The target is a MarR-family DNA-binding transcriptional regulator from Planifilum, or possibly one domain of it: MNSRLAAIQEFESTLRVVFRSIHKDLSDLLGDQMTMAEYHVLKILHRDGSLRITDLAHDLGVSLSHVTNVTDRLEDKGWVVRRRSERDRRSVELHITEAGRKRMDQLLREKEKYFQEKLSSLPTETIHTLNDLLKRLI

The starting design is a 92-residue minibinder: GMTEELREELREELREVIEKFRRQNRRLIRRARAGDNLKHVLGESEDYYAQAKADLRYVMSFYPADGYPILREFMRLLRRLYRRYRRELRRQ

The binder's first helix forms salt bridges with the target's Arg16, Arg20, Asp28 and Asp32. Its second helix runs from the target's Arg73 and His66, past Thr35, to His23 and Phe19. All structures and binding outcomes here are computed, not measured. Mutations are always in the binder, and each variant is compared with the baseline, the best design so far.

Tyr48, in the second helix, rests against the target's Thr35. Can you tell me whether Tyr48→Ala improves or worsens predicted binding?

It worsens it. Alanine makes no steady contact, probably because it is too short to replace the ring.

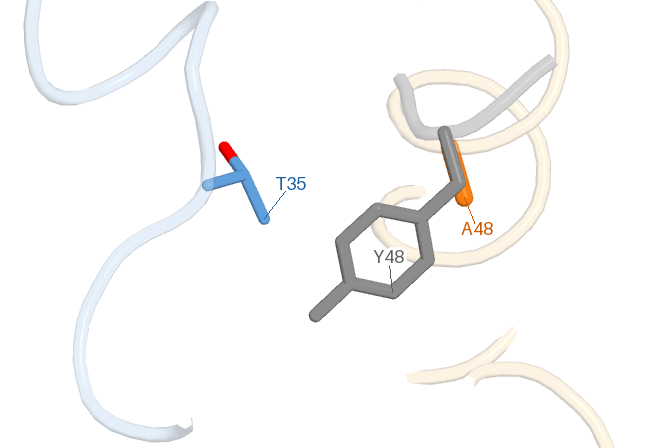
Tyr48→Ala beside Thr35, with the old side chain gray, the new one orange and target residues blue. These views use one predicted model apiece and draw its polar contacts as dashes; the description keeps to bonds found in a majority of the models.

Leu6 grazes the target's Arg16, Val41 has no steady contact, and Gly43 grazes its Asn69 and Arg73. Does the Leu6→Glu, Val41→Leu, Gly43→Ser variant outperform the baseline?

No, it is predicted to underperform badly. Ser43 hydrogen-bonds to the target's Arg73, Glu6 and Leu41 hold no steady contact, and the binder's Val59 leaves the target's Arg20. This variant alone cannot apportion the blame.

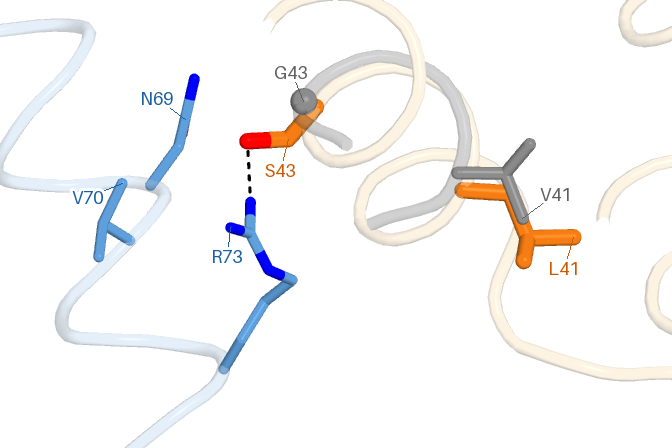
Gly43→Ser and Val41→Leu with the target's Asn69, Val70 and Arg73.

Glu9 forms a salt bridge with the target's Arg16, Glu46 lies against its His66, and the loop residue Tyr63 packs and hydrogen-bonds with its Arg16. Could you describe how Glu9→Leu, Glu46→Asp and Tyr63→Trp fare together?

They fare worse in the model. Leu9 loses the bridge, while Asp46 and Trp63 only brush their partners. A new bridge from the binder's Glu16 to the target's Arg20 apparently cannot compensate.

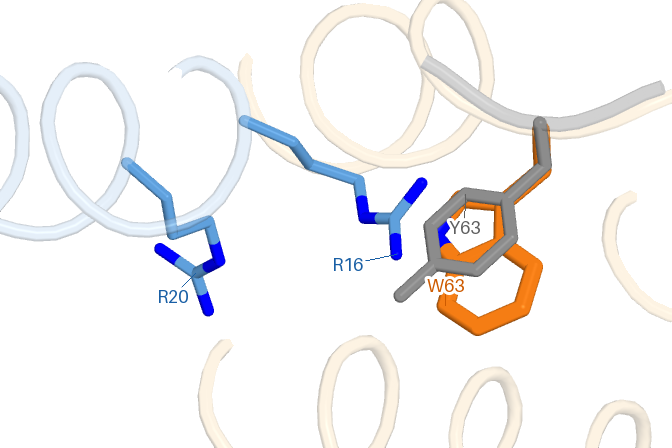
Tyr63→Trp near the target's Arg16 and Arg20.

Glu13, in the first helix, makes a salt bridge with the target's Arg20. Does Glu13→Val improve or worsen predicted binding?

Neither; it looks neutral, and the baseline stays. Valine packs against that arginine, suggesting that nonpolar contact can stand in for the charge pair.

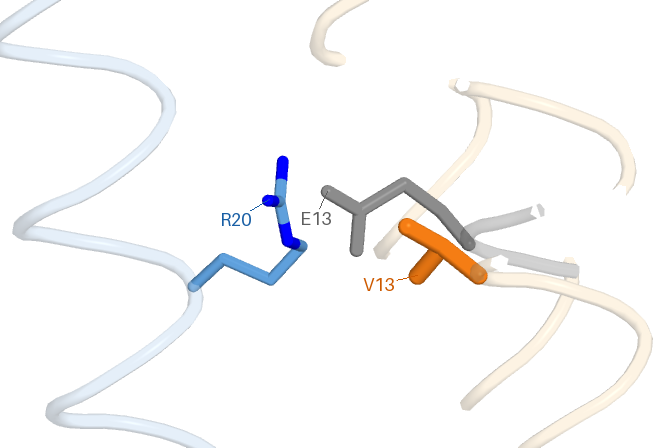
Glu13→Val beside the target's Arg20.

His40, in the second helix, sits against the target's Arg73 and Asp76. Does His40→Thr outperform the baseline?

No, it is expected to underperform. Threonine keeps only the arginine contact, probably lacking the ring's reach.

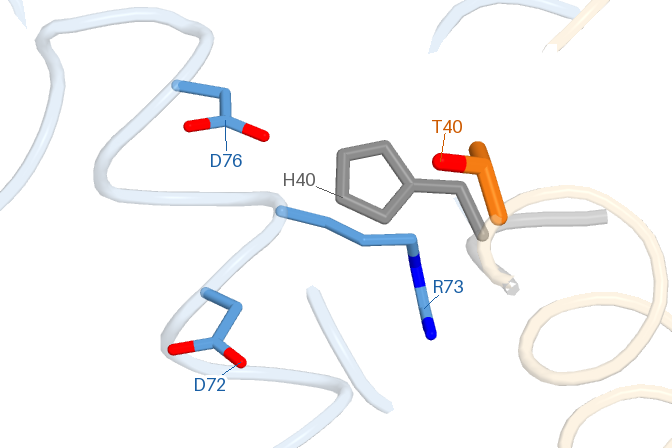
His40→Thr with the target's Asp72, Arg73 and Asp76.

Asp47, in the second helix, hydrogen-bonds to the target's Thr35 and His66, packs against its Thr35 and Ala37, and bridges to its Arg73, despite the like charge of its Glu38 nearby. How does Asp47→Gln fare?

It fares far worse, and the model cannot place the binder reliably. Glutamine is longer and uncharged, which probably disrupts this polar network.

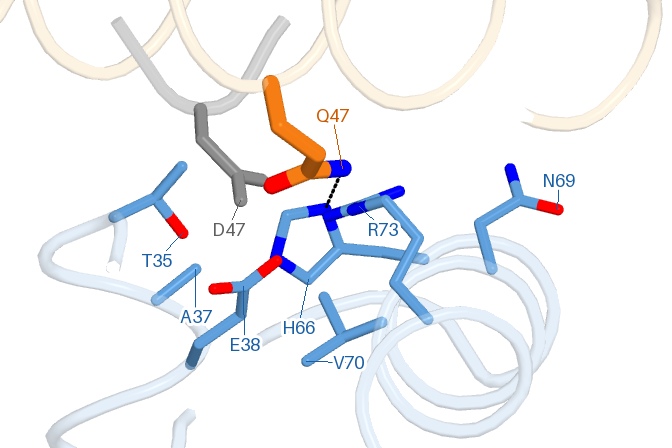
Asp47→Gln among the target's Thr35, Ala37, Glu38, His66, Asn69, Val70 and Arg73.

Can you tell me whether Glu13→Lys, which reverses the charge paired with the target's Arg20, helps or hurts?

It hurts predicted binding. Lysine hardly reaches that arginine, and the binder's Glu9 loses its bridge to the target's Arg16. Since valine is tolerated, repulsion is a likelier cause than the missing acid.

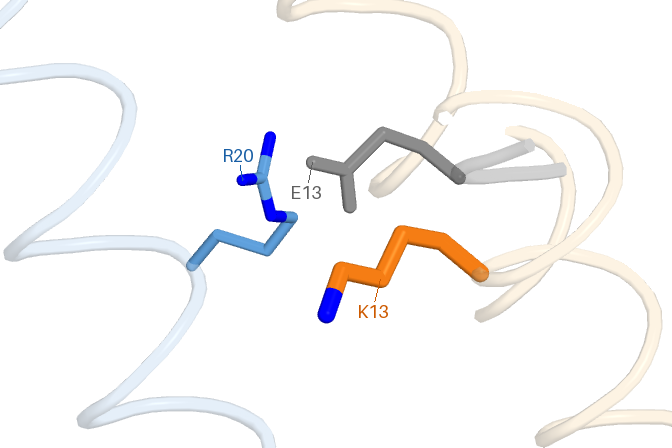
Glu13→Lys beside the target's Arg20.

Gly43 lies just within reach of the target's Asn69 and Arg73. Does Gly43→Ser alone outperform the baseline?

No, it is predicted to underperform, although serine again hydrogen-bonds to the arginine. Perhaps there is little room for a side chain here. The drop is smaller than when Leu6→Glu and Val41→Leu accompany it, so one or both probably add harm.

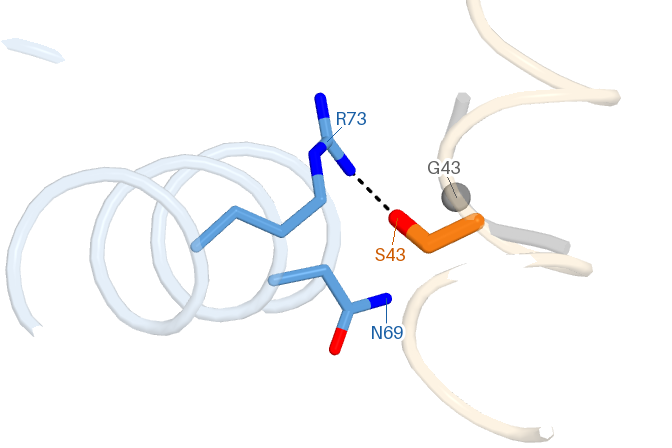
Gly43→Ser with the target's Asn69 and Arg73.

Could you describe how His40→Val fares, replacing the ring that meets the target's Arg73 and Asp76?

It fares worse in the model. Like threonine, valine retains only the arginine contact, so small branched residues seem inadequate whether polar or not.

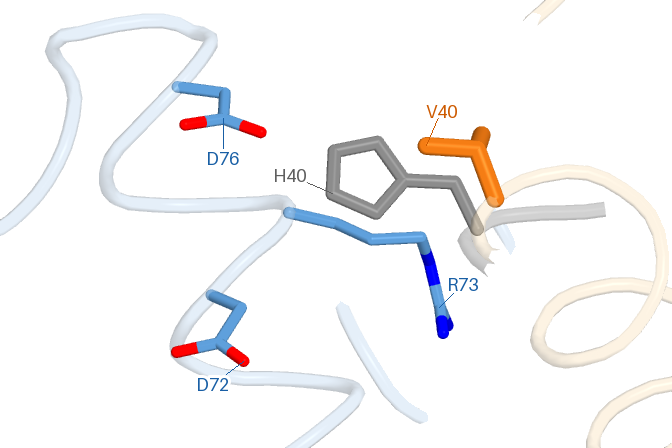
His40→Val with the target's Asp72, Arg73 and Asp76.

Glu13 pairs with the target's Arg20, Glu46 touches its His66, and Asp47 links its Thr35, His66 and Arg73. Do Glu13→Lys, Glu46→Asp and Asp47→Leu together improve or worsen predicted binding?

They worsen it greatly, leaving no dependable binding arrangement. Leucine cannot make aspartate's polar bonds, a plausible cause, but Lys13 is also unfavorable alone.

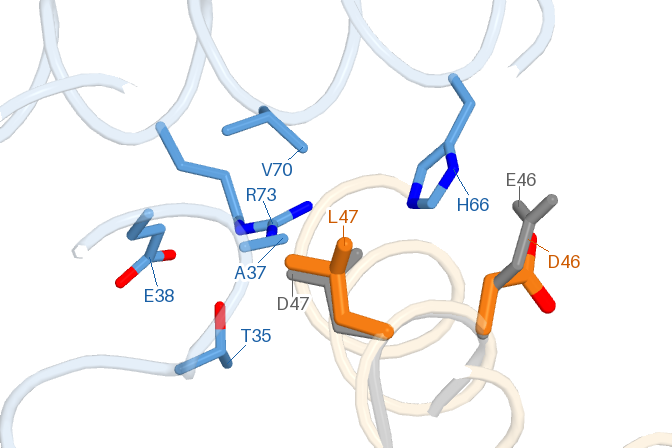
Asp47→Leu and Glu46→Asp, overlaid on the baseline's pose, near the target's Thr35, Glu38, His66 and Arg73.

Gly43 skirts the target's Asn69 and Arg73, Glu46 rests on its His66, and Asp55 brushes its His23. Does the Gly43→Ser, Glu46→Asn, Asp55→Asn variant outperform the baseline?

No, its predicted binding is weaker. Ser43 makes its hydrogen bond, Asn46 loses steady contact and Asn55 stays marginal, while the binder's Lys39 loses a bridge to the target's Asp72. The serine alone could explain the decline.

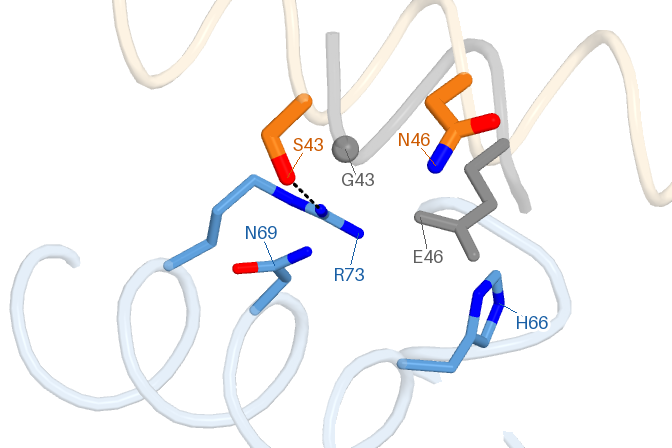
Gly43→Ser and Glu46→Asn with the target's His66, Asn69 and Arg73.

How does Asp47→Asn fare, placing a similarly sized amide where the acid bonds to the target's Thr35, His66 and Arg73?

It fares far worse, with no trustworthy modelled placement. Because the shape hardly changes, the negative charge appears essential.

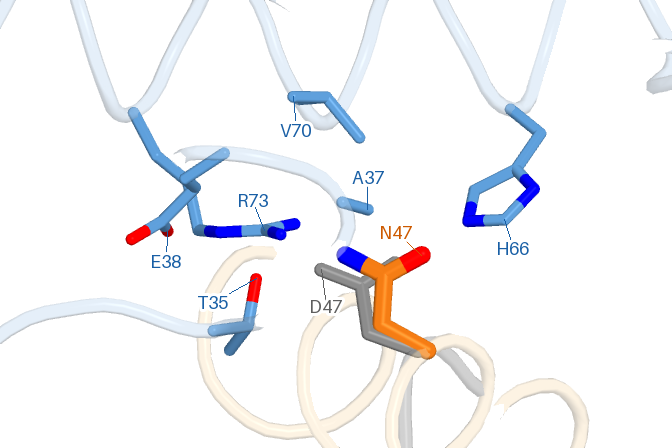
Asp47→Asn, overlaid on the baseline's pose, near the target's Thr35, Glu38, His66 and Arg73.

Phe62, ending the second helix, packs against the target's Arg16 and Phe19. Can you tell me whether Phe62→Leu improves or worsens predicted binding?

It improves it greatly, and becomes the baseline. Leucine keeps both contacts and adds the target's Arg20. The binder's Glu16 also bridges to the target's Lys24, and its Tyr58 hydrogen-bonds to the backbone of the target's Phe19. The smaller, more flexible side chain probably lets the helix settle better. Tyr63's hydrogen bond disappears, so it seems dispensable.

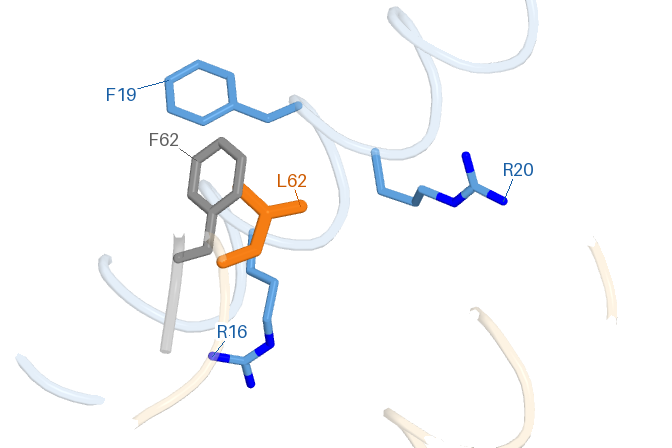
Phe62→Leu with the target's Arg16, Phe19 and Arg20.

Leu6 grazes the target's Arg16, Glu13 packs and pairs with its Arg20, and His40 meets its Arg73 and Asp76. Does the Leu6→Gln, Glu13→Asp, His40→Phe variant outperform the baseline?

Yes, it is predicted to, and all three mutations are carried forward with Leu62. Gln6 remains marginal, Asp13 packs without a salt bridge, and Phe40 adds the target's Asp72 to the histidine's contacts. The binder's Glu16 loses its recent bridge. A broad ring at 40 may help, but no mutation can be credited separately.

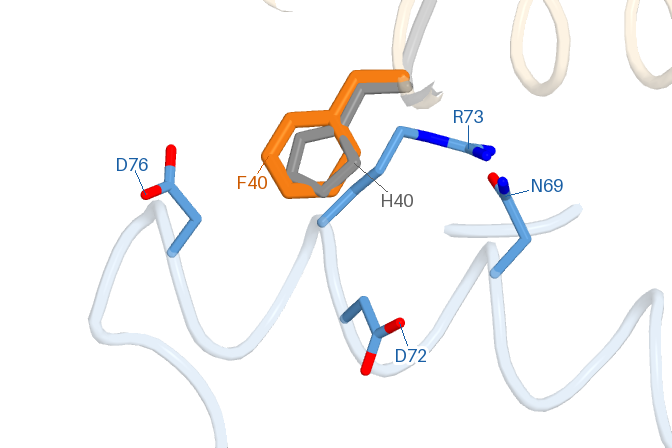
His40→Phe with the target's Asn69, Asp72, Arg73 and Asp76.

Tyr58, in the second helix, leans on the target's His23. Could you describe how Tyr58→Glu fares?

It fares worse in the model, even though glutamate hydrogen-bonds to that histidine and packs against both it and the target's Phe19. The contacts do not explain this; burying a charge in place of a ring may be costly.

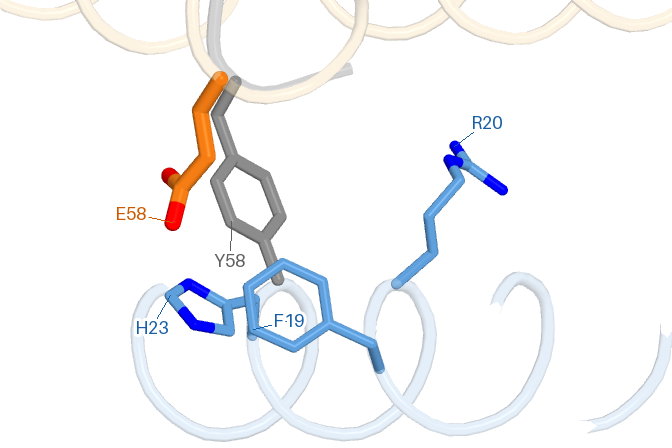
Tyr58→Glu with the target's Phe19, Arg20 and His23.

Glu46 touches the target's His66, Tyr48 its Thr35, and Leu62 its Arg16, Phe19 and Arg20. Do Glu46→Ser, Tyr48→Ser and Leu62→Phe together improve or worsen predicted binding?

They worsen it greatly. Neither serine holds a contact, and Phe62 gives up the target's Arg20. This agrees with the earlier single mutations at 48 and 62, though each share is unknown.

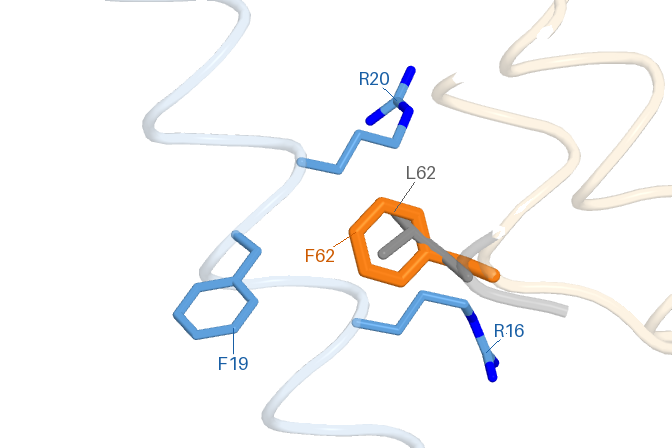
Leu62→Phe with the target's Arg16, Phe19 and Arg20.

The best design overall carries Leu6→Gln, Glu13→Asp, His40→Phe and Phe62→Leu. It is predicted to bind far better than the start, through a confidently modelled interface.

Its sequence is: GMTEEQREELREDLREVIEKFRRQNRRLIRRARAGDNLKFVLGESEDYYAQAKADLRYVMSLYPADGYPILREFMRLLRRLYRRYRRELRRQ

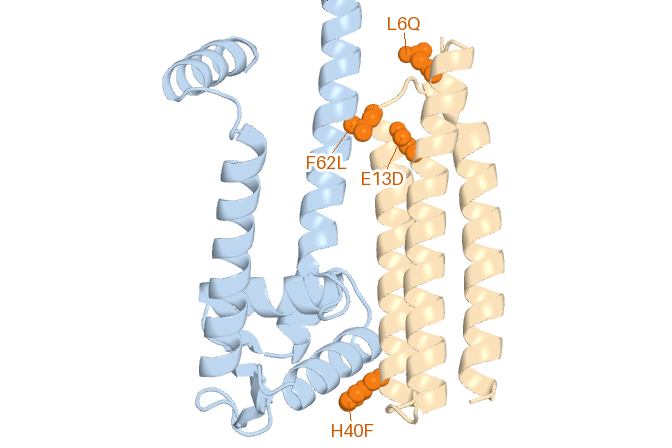
The final complex, with the target pale blue, the binder pale orange and side chains that differ from the start as orange spheres.

For this target, the predictions favor a second helix anchored by Asp47, bonded to the target's Thr35, His66 and Arg73, and by Leu62, fitted against its Arg16, Phe19 and Arg20. They favor rings at binder positions 40, 48 and 58, and glycine over serine at 43. Glu46 and the first helix's salt bridges from Glu9, Lys20 and Arg27 persist, though none is tested alone. Position 13 appears to accept an acid or valine. The predictions disfavor lysine at 13, small side chains at 40 or 48, glutamate at 58, phenylalanine at 62 and, especially, an uncharged residue at 47.